# Fitting a helical minibinder to an antirestriction protein

The surface we looked at belongs to an antirestriction protein from Pseudomonadaceae. It is a mostly helical patch, bordered by glycine-rich loops, where hydrophobic side chains lie beside charged ones. A 77-residue minibinder covered it, mainly with the first and third of its three helices.

Target sequence: MKTYSDNGSRMAAAVDRVYGHRAMLIEGVLFHVADINSAQYMGGTWNFVTNDEGTLGFWYPTARDTYSVECENYFAHEAMDARSFGAACTLVALNHAIWTLHAKGNDISALSETFHALQSWVYDLGEGDEPFIDTATVAGFTD

Starting binder: MDLAEALRALLIEAYEIRHEITSGEGSSEELEEMIEDFIEDLEDVIEDFKDDFTEDELEELKKQFSGAVNQLRELAQ

In silico complex, binder last:
């Protein structure tokens, strides 16, 4: 697992490697998802996290350690950790992008495979003694 | 330049602005000018490729671009 925090060329290259020409659009949806689901999200920097291969990735915001969350699906949490919040927002943004592109007649098979692989990997990061991700909160947010 | 290349160029530009803000190297005026140039570049992509999209698709694209601009402005505060 690699974390990019430079907010510059190295992070941009990692993001481009994972999402390619769709990266800019996914990121725009990501920021919107964060904004509508947490009153405590007020912008700031984000980190980008990839698997070792650099083929999967999610963002998480760094202005706060936790975010209060209240979703339209009735999931609510007073203090969702920033990593889990970011991973959940990434999955929602990616799902939205997939549905939007599918509705327009685009081939979404590769991006759909990326979504499912990302979801599986995010849940794998919830394993162990000091998990990077709280899988229960991600599951609730993305339900 | 095709749409894919244009979108990747916008991504790089956004990260350049983010880096400038977080490194503290730019003045307030320089950062605002970079953000304004980014907005102009976003508008140029919309204009150059508008015939590739329906009106609903253009509206969705504008929302996505607004998210990127808002993030930059909030970061620069």
């Amino acid at each position: 697992m690699k974390t990019y925090s430079d907010n510059g060329s190295r992070m941009a290259a990692a993001v481009d490697r994972v999402y390619g020409h769709r990266a800019m659009l996914i990121e725009g949806v990501l920021f919107h998802v964060a904004d509508i689901n947490s009153a405590q999200y007020m912008g700031g920097t984000w980190n980008f996290v990839t698997n070792d291969e650099g083929t999967l990735g999610f963002w998480y915001p760094t202005a706060r350690d936790t975010y209060s969350v209240e979703c339209e699906n009735y999931f609510a949490h007073e203090a969702m950790d920033a990593r889990s919040f970011g991973a959940a927002c990434t999955l929602v943004a990616l799902n939205h992008a997939i549905w939007t592109l599918h509705a327009k007649g685009n081939d979404i098979s590769a991006l759909s495979e990326t979504f499912h692989a990302l979801q599986s990997w995010v849940y794998d990061l919830g394993e162990g003694d000091e998990p990077f991700i709280d899988t229960a909160t991600v599951a609730g947010f993305t339900d | 330049m095709d749409l894919a290349e244009a979108l990747r160029a916008l991504l790089i530009e956004a990260y350049e602005i983010r880096h400038e803000i977080t490194s503290g190297e730019g003045s307030s005026e320089e950062l605002e000018e970079m953000i304004e140039d980014f907005i102009e570049d976003l508008e140029d992509v919309i204009e150059d490729f508008k015939d590739d999209f329906t009106e609903d698709e253009l509206e969705e694209l504008k929302k996505q671009f607004s998210g990127a601009v808002n993030q930059l402005r909030e970061l620069a505060q």

Every structure and binding outcome here was computed, not measured. Each variant made one mutation in the incumbent, the best binder up to that point.

## 1. Arginine 8 to tyrosine

We began on helix 1, where the binder's Arg8 formed a salt bridge with the target's Asp16 and lay against its Gly20 and His21. With tyrosine there, expected binding was far weaker than the incumbent's. No reliable complex emerged, plausibly because a neutral ring cannot replace the charge pairing.

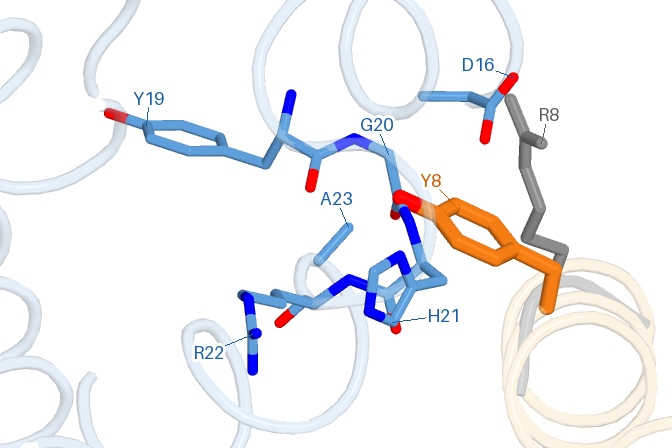
Arginine 8 (gray) to tyrosine (orange), overlaid on the earlier pose, with target Asp16, Gly20 and His21 in blue. Here and below, any dashes link polar atoms that lie close in one sampled model; the description keeps to bonds found in a majority of the models.

## 2. Phenylalanine 38 to methionine

On helix 2, the binder's Phe38 rested against target Met24. The methionine variant, set against the incumbent, was predicted to be a much weaker binder. Met38 found no lasting contact with the target, and the binder's Glu60 and Glu74 let go of target His96 and Gly43. Those distant losses suggested that the ring helped position the helices.

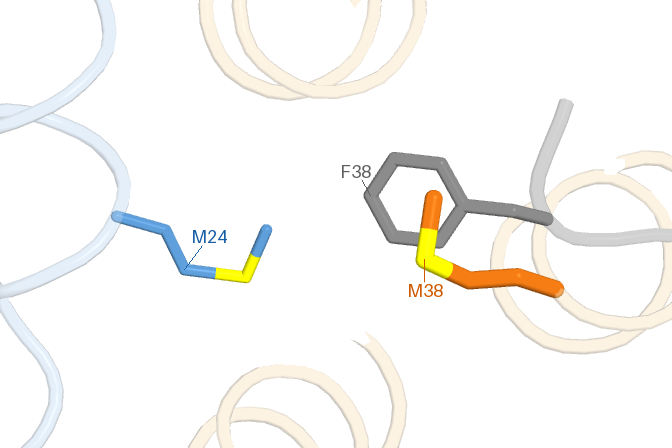
Phenylalanine 38 to methionine, beside target Met24.

## 3. Phenylalanine 38 to alanine

The same ring, next to target Met24, was cut back to a methyl group. Checked in silico, this looked like a major downgrade. The binder could not be placed with confidence, perhaps because the missing bulk left its helices poorly supported.

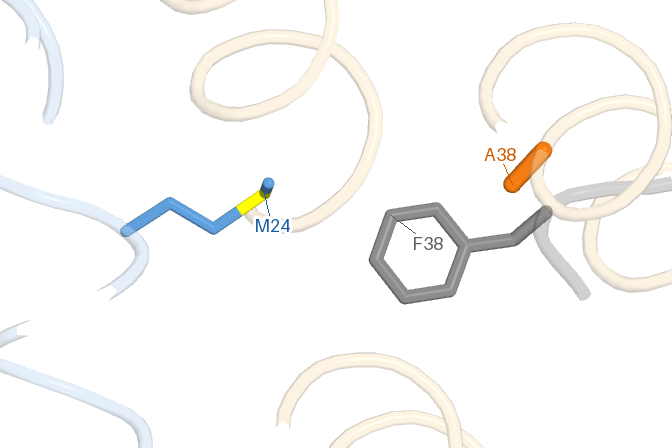
Phenylalanine 38 to alanine, with target Met24.

## 4. Leucine 7 to tryptophan

The binder's Leu7, on helix 1, only grazed target His21, Met24 and Leu25. With tryptophan, the modelled binder bound far more weakly than the incumbent. Trp7 pressed against His21 and Met24 and hydrogen-bonded to the His21 backbone, but the binder's Thr22, Glu60 and Glu74 lost contacts. The large ring probably gained its local fit by shifting the rest of the interface.

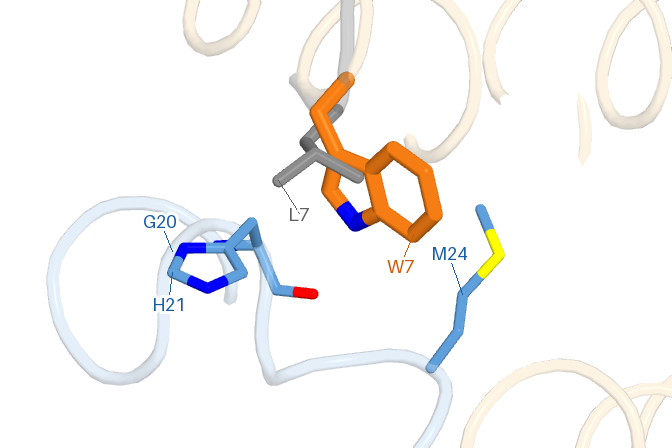
Leucine 7 to tryptophan near target Gly20, His21 and Met24, with the old binder overlaid on the new pose.

## 5. Tyrosine 15 to tryptophan

Also on helix 1, Tyr15 nestled among target Asn7, Gly8, Met11, Ala12 and Glu27, hydrogen-bonding to Glu27 and Trp59. For the tryptophan variant, predicted binding strength shrank sharply. There was no trustworthy arrangement to inspect, but an indole is larger and lacks the hydroxyl, so it likely suited neither the space nor the polar partners.

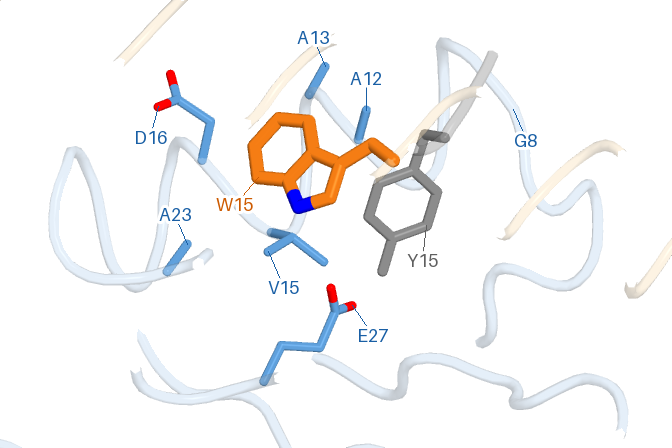
Tyrosine 15 to tryptophan, overlaid on the earlier pose, among target Gly8, Ala12, Val15 and Glu27.

## 6. Glycine 67 to asparagine

Over on helix 3, Gly67 scarcely reached target Phe31. Mutation to asparagine greatly strengthened predicted binding, and this variant became the incumbent. Asn67 settled against target Gly28 and hydrogen-bonded to its backbone. The binder's Gln64 also gained contact with Gly28 and a hydrogen bond to the target's Val29 backbone, while binder Thr22 reached target Thr45. Glycine leaves its backbone accessible, so the amide probably found an unused anchor point at Gly28.

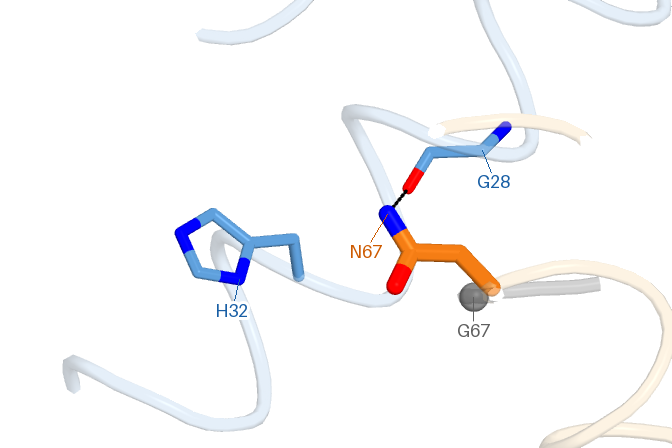
Glycine 67 to asparagine, with target Gly28 and His32.

## 7. Glutamine 71 to phenylalanine

One turn along, the binder's Gln71 leaned on target Phe31 and hydrogen-bonded to the backbone of target Gly44. For the phenylalanine variant, expected binding was on par with the incumbent's, so glutamine stayed. The ring met target Phe31 and Trp46, but the hydrogen bond went, as did some contacts of binder Tyr15 and Thr22. Gains and losses apparently cancelled.

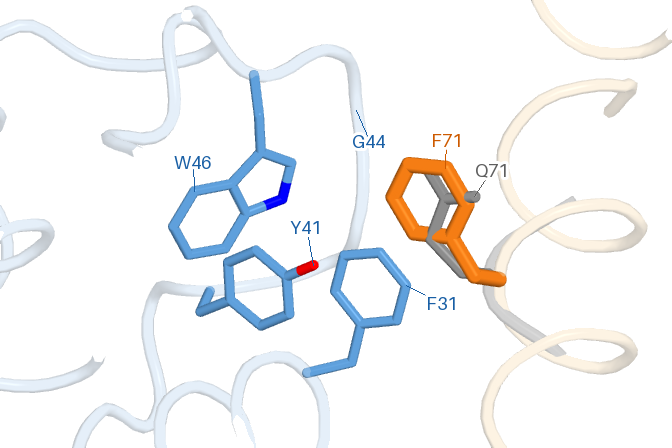
Glutamine 71 to phenylalanine, among target Phe31, Tyr41, Gly44 and Trp46.

## 8. Leucine 11 to arginine

Leu11, on the binder's first helix, sat among target Val15, Asp16, Ala23 and Met24. Set against the incumbent, the arginine variant was computed to be a far weaker binder. It yielded no dependable complex. Even with Asp16 nearby, this largely nonpolar site probably could not house a long, charged side chain.

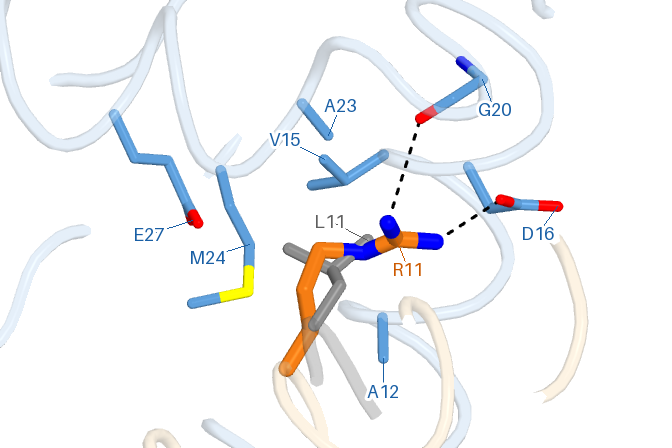
Leucine 11 to arginine, with target Val15, Asp16, Ala23 and Met24.

## 9. Leucine 75 to glycine

Near the end of helix 3, Leu75 covered the target's loop residues Gly44 and Thr45. In silico, glycine looked like a steep downgrade. Position 75 no longer held the target, and binder Gln64 lost its hydrogen bond to target Val29. Removing the side chain, and perhaps fraying the helix, seemed to loosen this edge.

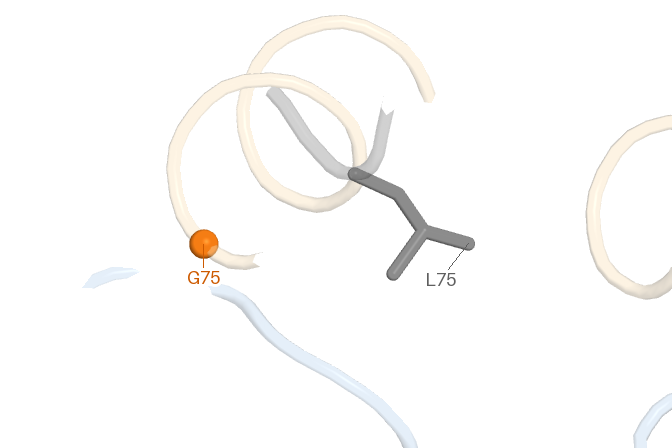
Leucine 75 to glycine, with the old binder overlaid on the new pose and no target residue close enough to draw.

## 10. Tyrosine 15 to glutamate

Here an acid replaced the binder's ring that lay against target Met11 and Ala12 and bonded to Glu27 and Trp59. This binder was predicted to bind much more weakly than the incumbent. Its placement was uncertain; glutamate presumably gave up the aromatic packing and brought a repelling charge toward Glu27.

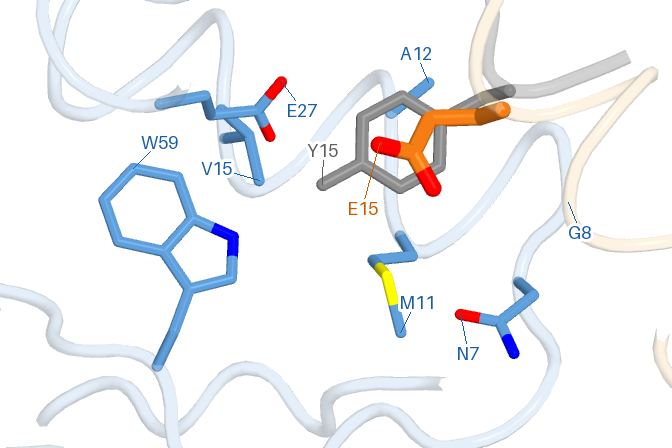
Tyrosine 15 to glutamate, with target Met11, Ala12, Glu27 and Trp59.

## 11. Tyrosine 15 to tryptophan

This mutation returned, now in the binder carrying Asn67, where Tyr15 still bonded to target Glu27 and Trp59. Computed binding strength again fell a long way, and no convincing complex formed. The added grip on helix 3 apparently could not make up for losing the tyrosine.

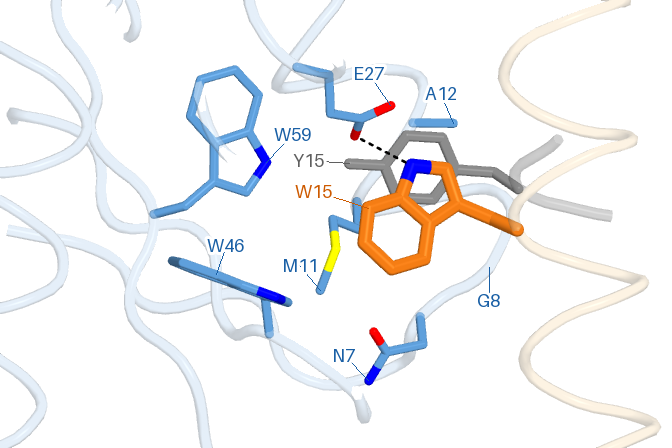
Tyrosine 15 to tryptophan, with target Met11, Glu27, Trp46 and Trp59.

## 12. Glutamate 57 to aspartate

On helix 3, Glu57 lay alongside target Lys104. Shortening it to aspartate left predicted binding essentially unchanged, and the incumbent stood. Asp57 kept the contact and added a salt bridge, while binder Phe38, which had eased away from target Met24, met it again. The bridge may have earned little because water competes for charged groups.

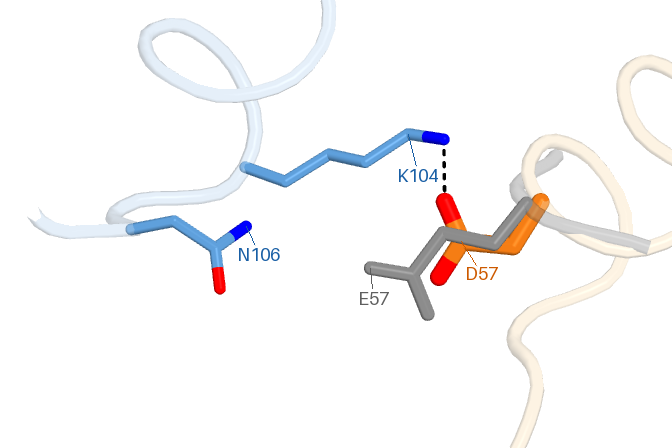
Glutamate 57 to aspartate, near target Lys104 and Asn106.

## 13. Phenylalanine 38 to tryptophan

In the incumbent, Phe38 just brushed target Met24. For the tryptophan variant, expected binding was weaker. Trp38 made fuller contact with Met24, but binder Glu74 lost target Gly43. Together with methionine and alanine, this suggested that the position needed an aromatic ring of phenylalanine's size, perhaps for the binder's own packing.

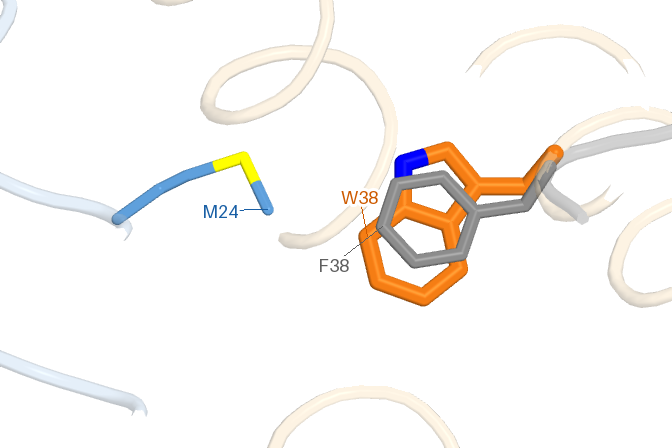
Phenylalanine 38 to tryptophan, beside target Met24.

## 14. Arginine 18 to glutamine

Back on helix 1, Arg18 formed a salt bridge with target Glu27. Compared with the incumbent, the glutamine variant was a far weaker binder in the prediction. No clear binding mode appeared. A shorter, neutral amide probably could not balance the charge on Glu27.

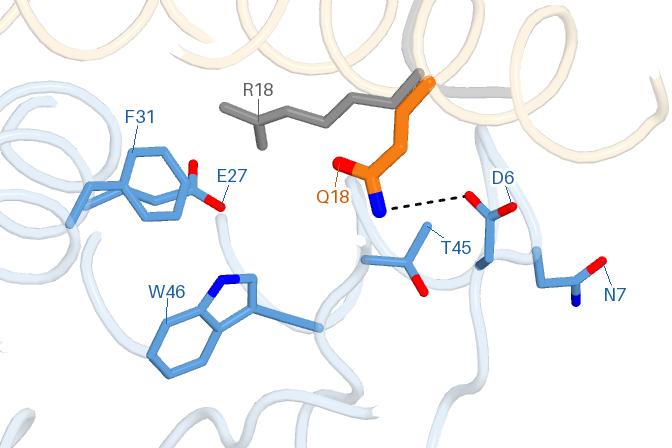
Arginine 18 to glutamine, with target Asn7, Glu27, Phe31 and Trp46.

## 15. Alanine 68 to valine

Ala68, on helix 3, made only glancing contact with target Met24 and Phe31. Checked computationally, valine looked like an upgrade, and it joined Asn67 in a new incumbent. Val68 fitted against Met24, as did binder Phe38 once more, although binder Thr22 lost target Thr45. The extra methyl groups likely filled a small hydrophobic gap.

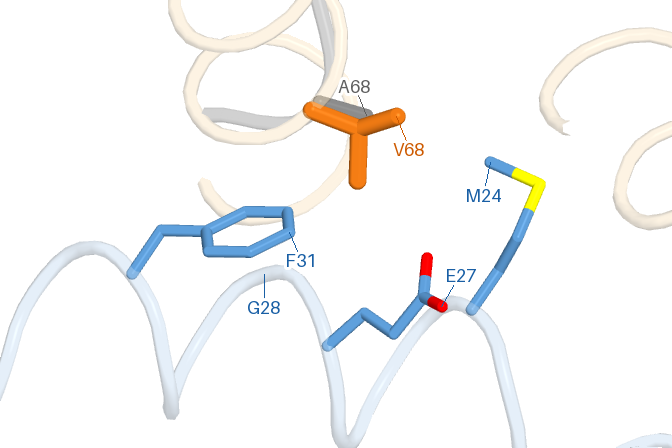
Alanine 68 to valine, with target Met24, Glu27, Gly28 and Phe31.

## 16. Arginine 8 to tyrosine

With Asn67 and Val68 in place, tyrosine again replaced the binder's arginine that paired with target Asp16. As modelled, this binder bound far more weakly than the incumbent. It again lacked a credible docked position, suggesting that the salt bridge still mattered.

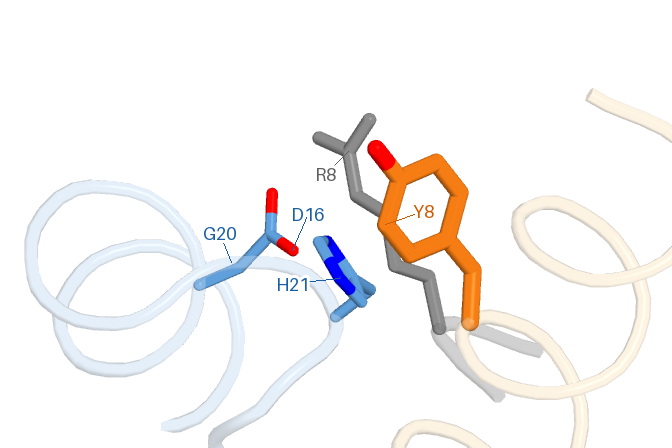
Arginine 8 to tyrosine, overlaid on the earlier pose, beside target Asp16, Gly20 and His21.

## 17. Threonine 22 to valine

Thr22, late in helix 1, touched target Asn7. For the valine variant, predicted binding strength held about level, and threonine was retained. Val22 made the same contact with a similar shape, so the hydroxyl seemed to contribute little.

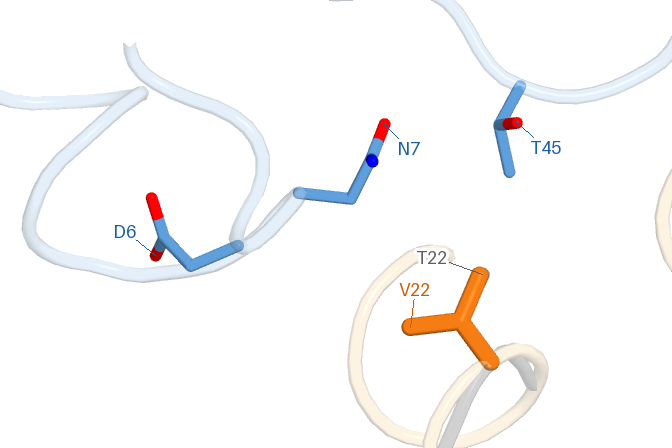
Threonine 22 to valine, near target Asp6, Asn7 and Thr45.

## What the predictions favored

The best design carried glycine 67 to asparagine and alanine 68 to valine. Its interface was confidently modelled, and its predicted binding was far better than the starting binder's.

Final binder: MDLAEALRALLIEAYEIRHEITSGEGSSEELEEMIEDFIEDLEDVIEDFKDDFTEDELEELKKQFSNVVNQLRELAQ

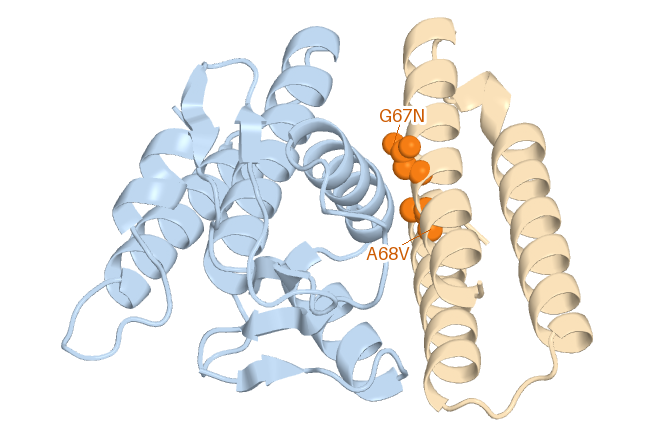
The final complex, with the target pale blue, the binder pale orange, and its Asn67 and Val68 side chains as orange spheres.

So what did this target want? On helix 1, the predictions favored arginines at 8 and 18 facing target Asp16 and Glu27, a hydrophobic leucine at 11, and a tyrosine at 15 bonding to target Glu27 and Trp59. On helix 2, they preferred phenylalanine at 38. On helix 3, they rewarded an amide at 67 reaching the target's Gly28 backbone, a small branched hydrophobe at 68 against target Met24, and leucine at 75 over the target's loop. Binder positions 22, 57 and 71 each tolerated the one alternative tried.

The predictions argued against neutralizing either arginine, putting charge at 11 or 15, introducing tryptophan at 7, 15 or 38, and trimming 38 or 75. New contacts alone were no guarantee: the predicted gains came from modestly enlarging small residues that had hardly reached the target.